Q: How can a binder grip a helical surface where greasy side chains lie among charged ones? The target is an HTH arsR-type domain-containing protein from Kiloniella, possibly just one domain of it, and the binder is a nanobody.

Target sequence: MSNIFKTLGDEGRLRLCLCCFQNPCSVSELSEATGQSQSLTSHNLRHLRDARILVSKKVGRQVHYELADDHIRHVIADMAHHVLEVHD

Starting nanobody: QVQLVESGGGLVQAGGSLRLSCAASGYTDSIFAMGWFRQAPGKEREGVAAMFLHSGLTLYADSVKGRFTISRDKGKNTVYLQMDSLKPEDTATYYCAALDGGSPSLKFDQWGQGTQVTVSS

In silico complex, binder last:
Amino acid sequence: MSNIFKTLGDEGRLRLCLCCFQNPCSVSELSEATGQSQSLTSHNLRHLRDARILVSKKVGRQVHYELADDHIRHVIADMAHHVLEVHD
Amino acid sequence: QVQLVESGGGLVQAGGSLRLSCAASGYTDSIFAMGWFRQAPGKEREGVAAMFLHSGLTLYADSVKGRFTISRDKGKNTVYLQMDSLKPEDTATYYCAALDGGSPSLKFDQWGQGTQVTVSS
Repeated sequence: MSNIFKTLGDEGRLRLCLCCFQNPCSVSELSEATGQSQSLTSHNLRHLRDARILVSKKVGRQVHYELADDHIRHVIADMAHHVLEVHD
Repeated sequence: QVQLVESGGGLVQAGGSLRLSCAASGYTDSIFAMGWFRQAPGKEREGVAAMFLHSGLTLYADSVKGRFTISRDKGKNTVYLQMDSLKPEDTATYYCAALDGGSPSLKFDQWGQGTQVTVSS
């Protein structure tokens, strides 16, 4: 459990998860959407996959990433909802 | 430098509807999310709804879920808040806000001037 939260405690990795919220995304799409380099994006995606926050799958000739399951989705959504309500 | 301009506020009877608009201009390419906040007199500002522009993920405060809908024009930097079944407790100044992609945290740090919504009983 703590490893998941440590992995999510990085701004760049959290932005990648938010981009993948509804649809699988390629490395190029995620790099473009977040403004991270492709190498940094791939590095962060590996960390997220190793923590089982994201899963990879092939879509045609490319690898795409998506949220691992609805539990991960609910955790991220609930924290985003909490931050929205508790605005300073 | 992003400028956010709200419109669509006004006076409406309880049970009525209003649609707010927020147009973003300037350096809009870095906007990661847009949202709506409100502040009633003597109360703290609270989040109402937000949309993450890349994924289309939407979030709502519990107090407005099922009554309010956030949406956007495809390919444009305009978001809307459709407010249905309005209640007197929805009376507030409504602010559009943006979350910059370069921000060191996931925090809304760009704000509009606000538009008044008054719901009479």

A: It has to cover the nonpolar patches without burying polar groups that lack partners. At the start, binder Phe32 lies against target Arg15, Leu18 and Cys19, while CDR2 reaches Leu18, Phe21 and Gln22. CDR3 runs past Arg15, and the framework meets the target's C-terminal end. Numbering is sequential along each chain, with no antibody scheme. All structures and binding effects here are computed, not measured, and may be mistaken.

Q: Each step is compared with the baseline, the best design so far. What does G102D do in CDR3?

A: Predicted binding is reduced. Gly102 only grazes target Arg15, and the aspartate variant has no reliable placement on the target. A negative charge near arginine looks attractive, but the loop may need glycine's flexibility or small size.

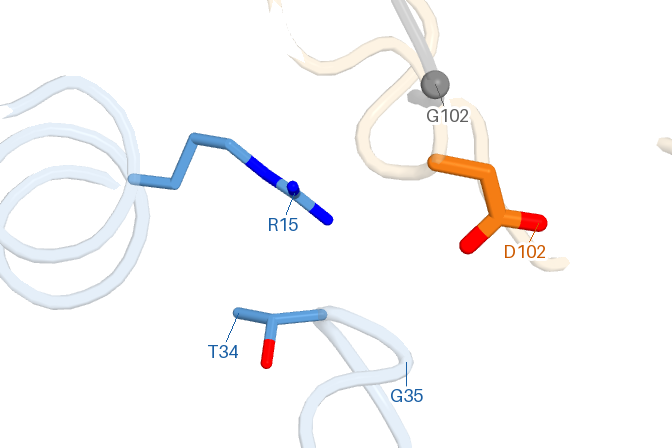
G102D near target Arg15, Thr34 and Gly35, with the old side chain gray, the new one orange and target residues blue. Only one of the repeated predictions is pictured each time, with dashes for its possible hydrogen bonds; a bond that most other predictions lack is treated as absent in the text.

Q: What about S55T in CDR2?

A: Predicted affinity is lower. Ser55 hydrogen-bonds to the backbone of target Leu18, touches Cys19, and bonds through its own backbone to Gln22. With threonine, the binding geometry becomes uncertain. The hydroxyl is still there, so the added methyl may crowd a close fit.

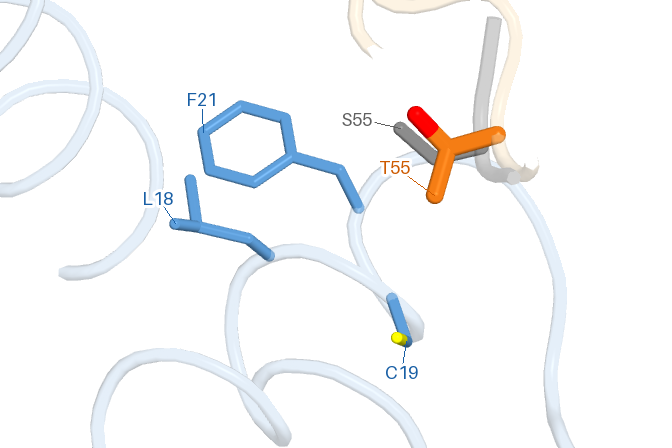
S55T laid onto the baseline pose, beside target Leu18, Cys19 and Phe21.

Q: And L57Q, G101W and S103D together?

A: The predicted effect is negative. In the baseline, Leu57 rests on target Phe21, and the backbones of Gly101 and Ser103 hydrogen-bond to Arg15. The variant has no dependable pose. Lost nonpolar contact or a disturbed CDR3 could be responsible, but no single replacement can be blamed.

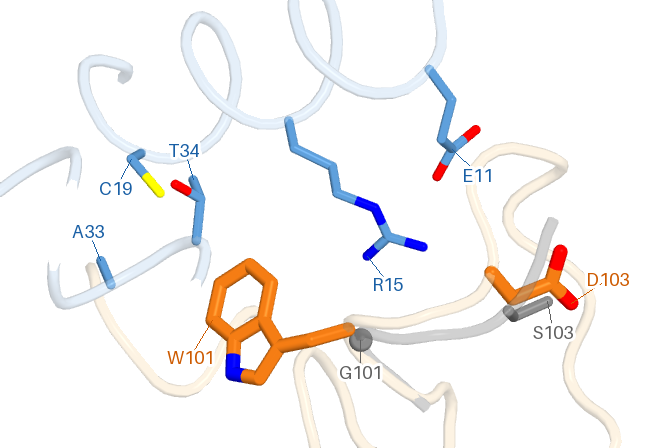
G101W and S103D laid onto the baseline pose, near target Glu11, Arg15, Cys19, Ala33 and Thr34.

Q: How does the combination of F32R, S55G and L106F fare?

A: It reduces predicted binding, and the model cannot place it with confidence. Arginine puts a positive charge where Phe32 meets target Arg15, and glycine removes the Ser55 hydroxyl. Phenylalanine adds bulk where Leu106 fits against target Glu11, Leu14, Arg15 and Leu18. Any of these might matter. The starting design remains the baseline.

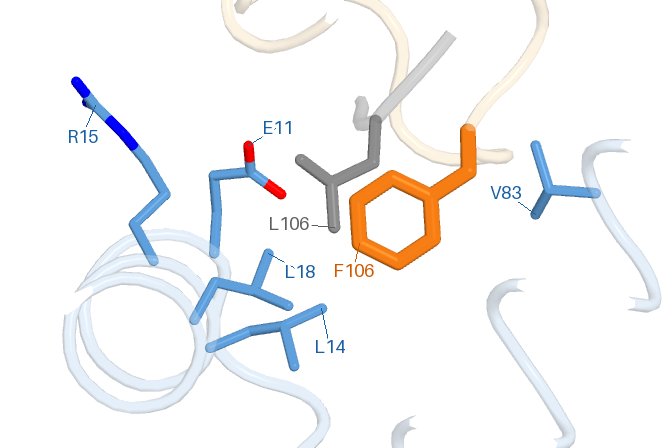
L106F among target Glu11, Leu14, Arg15, Leu18 and Val83.

Q: What happens with L99N in CDR3?

A: Predicted binding is greatly improved. Leu99 hardly reaches target Arg15, whereas Asn99 hydrogen-bonds to it. An amide oxygen can accept a bond from arginine, which probably makes it the better neighbor. The bond from the Gly101 backbone to Arg15 disappears, one from the Ser105 backbone appears, and binder Phe52 gains contact with target Val83. This becomes the baseline.

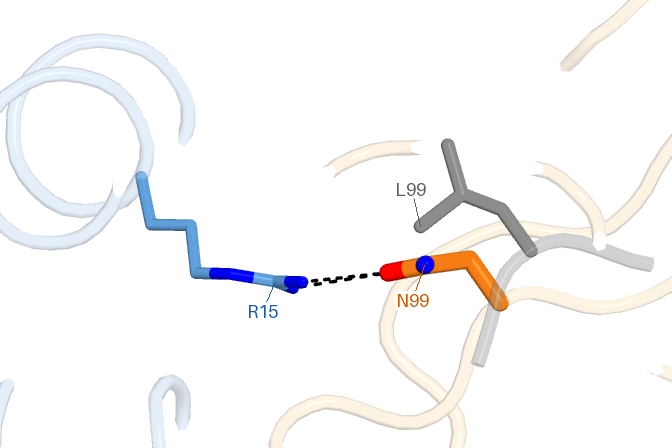
L99N beside target Arg15.

Q: What does F32Y do in CDR1?

A: Predicted affinity is much lower. Phe32 sits against target Arg15, Leu18 and Cys19, and the tyrosine variant has no trustworthy pose. Only a hydroxyl is added, which suggests that the ring's tip has no spare room or no partner for a polar group.

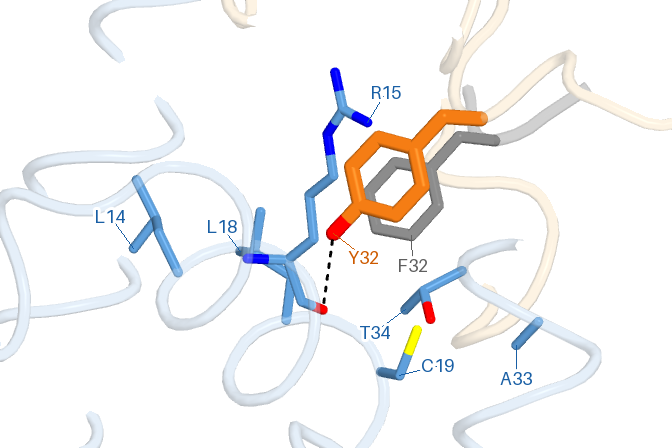
F32Y amid target Leu14, Arg15, Leu18, Cys19, Ala33 and Thr34.

Q: And F108Y in CDR3?

A: The predicted effect is strongly negative. Phe108 leans on target Val83, but Tyr108 makes no consistent contact with the target. Binder Phe52 also leaves Val83, and the backbone bond between framework Gly47 and target Leu84 is lost. The hydroxyl may fit this nonpolar patch poorly and unsettle its surroundings.

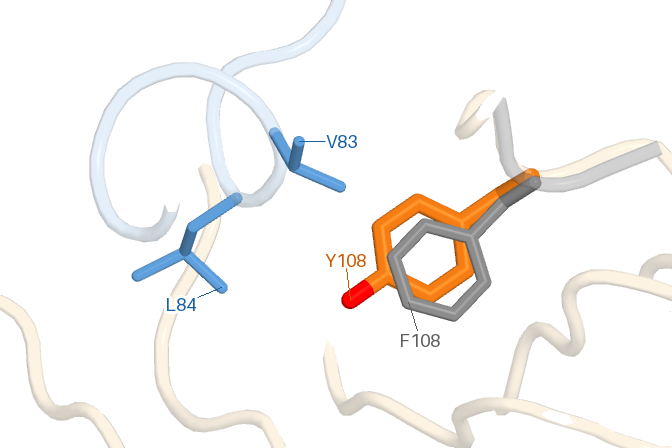
F108Y near target Val83 and Leu84.

Q: What comes of F32P, D100N and F108L in one step?

A: Predicted binding is sharply reduced, with no clear placement of the binder. The step removes the Phe32 ring from target Arg15, Leu18 and Cys19, and the Phe108 ring from Val83. It also neutralizes Asp100, which only skims Arg15. Losing the rings is a plausible cause, though the three effects cannot be separated.

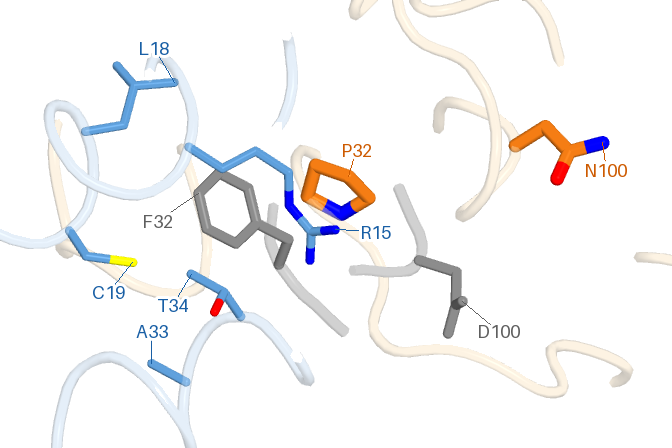
F32P and D100N with target Arg15, Leu18, Cys19, Ala33 and Thr34.

Q: What about F108W?

A: It gives much lower predicted affinity. Tryptophan keeps the contact with target Val83, and the backbone of binder Tyr60 gains a bond to His81. However, binder Phe37 loses target Leu84, Phe52 loses Val83, and Leu106 loses Leu18. The larger ring seems to hold its own place at its neighbors' expense, so Phe108 stays.

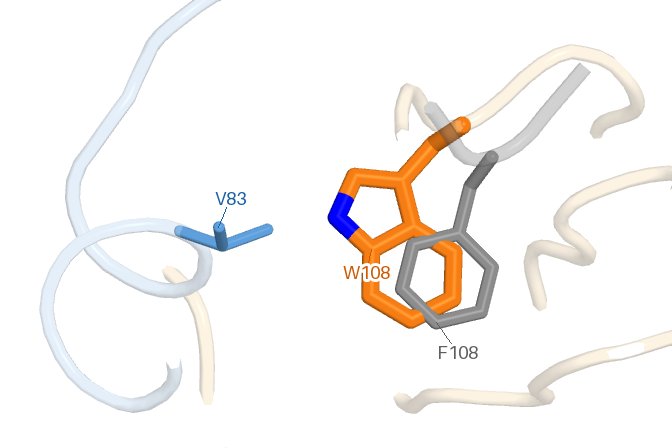
F108W next to target Val83.

Q: How does L57F in CDR2 fare?

A: Predicted binding is improved. Leu57 touches target Phe21, while Phe57 spans Leu18, Phe21 and Ala77. The broad ring likely covers this nonpolar patch more fully. It joins Asn99 in the baseline.

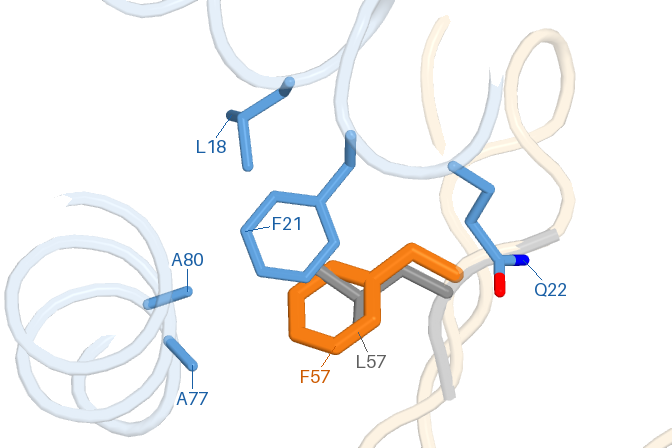
L57F with target Leu18, Phe21, Gln22, Ala77 and Ala80.

Q: What does D100M do?

A: Predicted binding is essentially unchanged. Asp100 makes only glancing contact with target Arg15, and Met100 bonds to it through the backbone, which needs no particular side chain. The negative charge appears dispensable here, but the baseline keeps Asp100.

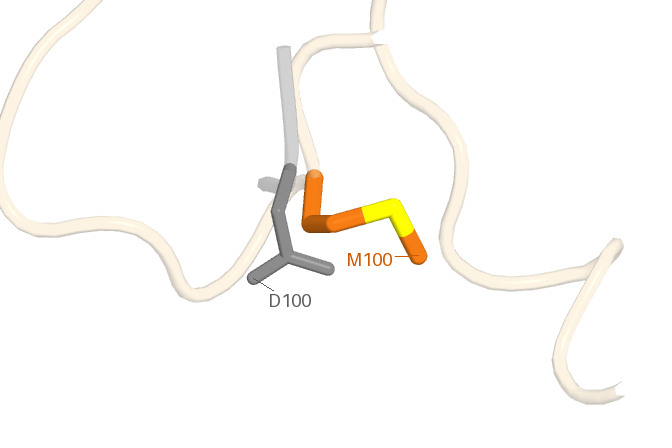
D100M, with no target residue close enough to be drawn.

Q: And F57N?

A: The predicted effect is large and negative. Asn57 still touches target Phe21, and it both contacts and hydrogen-bonds to Gln22, but it gives up the ring's contacts with Leu18 and Ala77. The backbones of binder Ser55 and Gly56 also lose their bonds to Gln22. The new polar contact apparently cannot repay these losses.

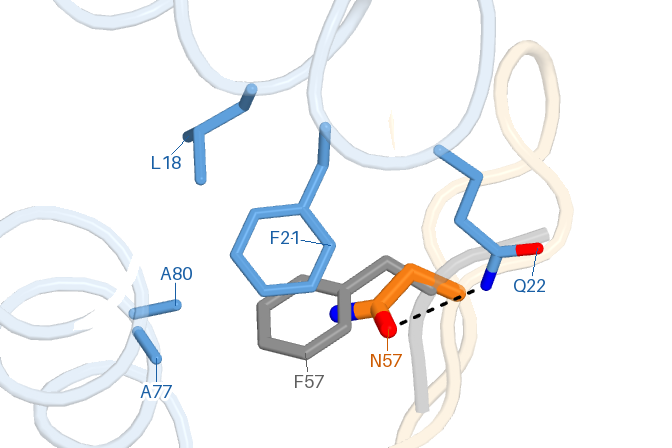
F57N with target Leu18, Phe21, Gln22, Ala77 and Ala80.

Q: What about F57T?

A: Predicted affinity is far lower. Of the ring's partners, threonine keeps only target Phe21. The bonds from Ser55 and Gly56 to Gln22 again disappear, as does the contact between binder His54 and target Cys19. Taken together, these variants suggest that a large nonpolar side chain at 57 both covers the patch and steadies CDR2.

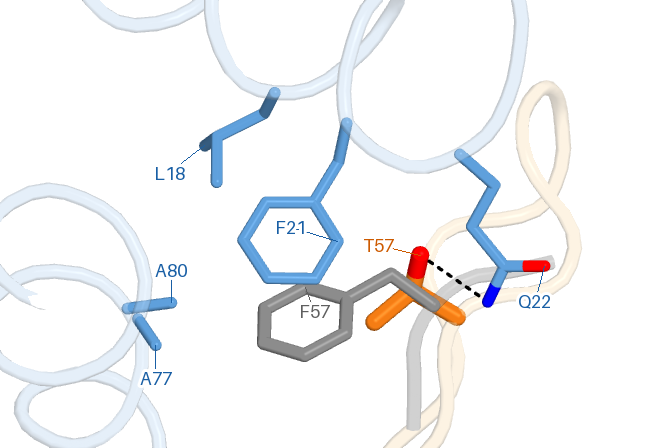
F57T with target Leu18, Phe21, Gln22, Ala77 and Ala80.

Q: What happens with S105R in CDR3?

A: The predicted effect is about neutral. Serine and arginine both bond to target Arg15 through the backbone, which may be why the side chain matters little. Binder Leu106 loses contact with target Leu14 and Leu18, and the contacts do not explain why that carries no clear cost. The replacement is not adopted at this step.

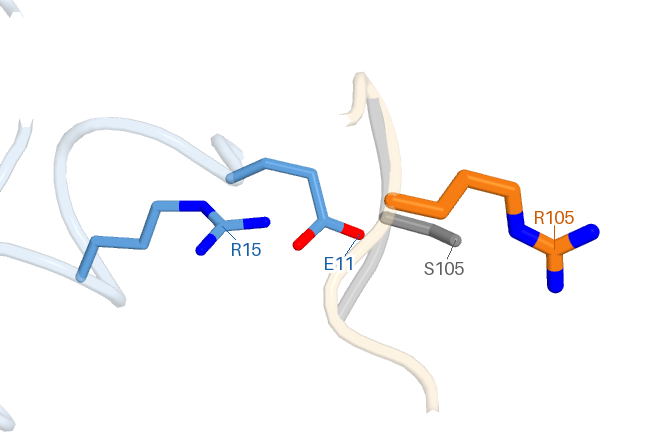
S105R near target Glu11 and Arg15.

Q: And F52I, G101I and S105R together?

A: Predicted affinity is higher, and all three enter the baseline. Phe52 touches target Leu18, Ala80 and Val83, while Ile52 keeps only Leu18. Gly101 merely brushes Arg15 and Thr34, while Ile101 settles against Thr34. Arg105 retains the backbone bond to Arg15.

Contacts along the target's tail shift too. The backbone bond from binder Gly47 moves from Leu84 to Glu85, binder Leu59 gains Val86, and binder Phe37 loses Leu84 and Val86. Binder Glu46 comes near target Asp88, a potentially repulsive pairing. Since S105R alone is neutral in the predictions, the gain probably involves one or both isoleucines, but neither is tested separately.

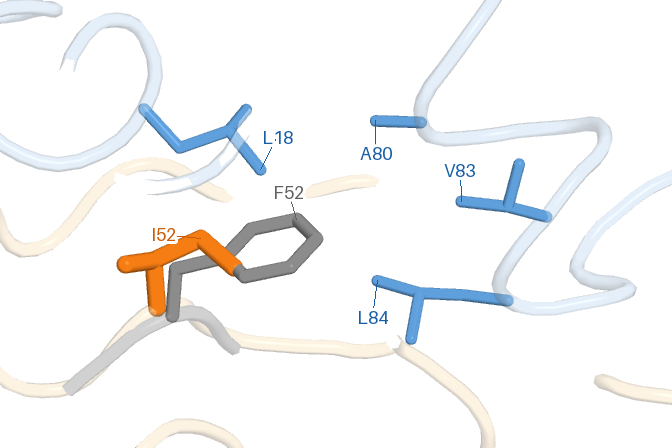
F52I with target Leu18, Ala80, Val83 and Leu84.

Q: What does I101L do?

A: It leaves predicted binding about unchanged. Leucine keeps the contact with target Thr34 and adds one with Arg15, but the backbones of binder Asp100, Ser103 and Arg105 lose their bonds to Arg15. The gain and losses may offset each other. Ile101 stays.

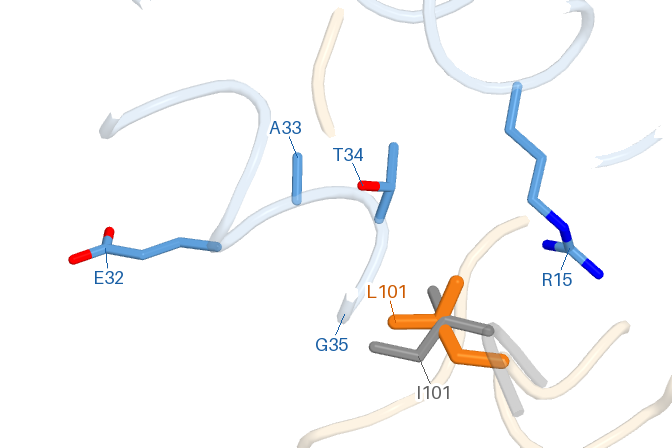
I101L near target Arg15, Glu32, Ala33, Thr34 and Gly35.

Q: Which design is best overall?

A: The one carrying F52I, L57F, L99N, G101I and S105R. Its predicted binding is greatly improved over the start, and its interface is modelled with confidence.

Final nanobody: QVQLVESGGGLVQAGGSLRLSCAASGYTDSIFAMGWFRQAPGKEREGVAAMILHSGFTLYADSVKGRFTISRDKGKNTVYLQMDSLKPEDTATYYCAANDIGSPRLKFDQWGQGTQVTVSS

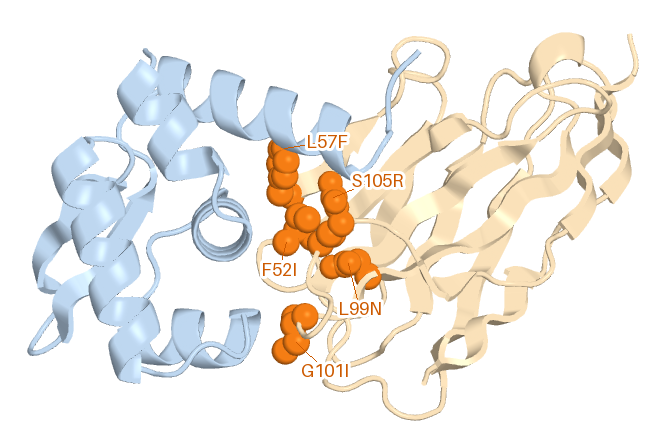
The whole final complex, with the target pale blue, the binder pale orange and side chains that differ from the start as orange spheres.

Q: What does this target want from a binder?

A: The predictions favor a close nonpolar fit around target Leu18 and hydrogen-bond acceptors around Arg15. Binder Phe32 covers Arg15, Leu18 and Cys19, and Phe57 bridges Leu18, Phe21 and Ala77. Phe108 and Leu106 meet the patch around target Val83 and Leu84. The small hydroxyl side chain of Ser55 reaches the backbone of Leu18.

For target Arg15, the favored arrangement is a neutral amide at binder position 99, backed by CDR3 backbone groups. Positions 100 and 105 tolerate quite different side chains, and isoleucine or leucine serves at 101 against target Thr34.

The predictions argue against tyrosine at 32 or 108, tryptophan at 108, threonine at 55, small polar residues at 57, and aspartate in place of Gly102. A new contact is best judged together with the neighboring contacts it displaces.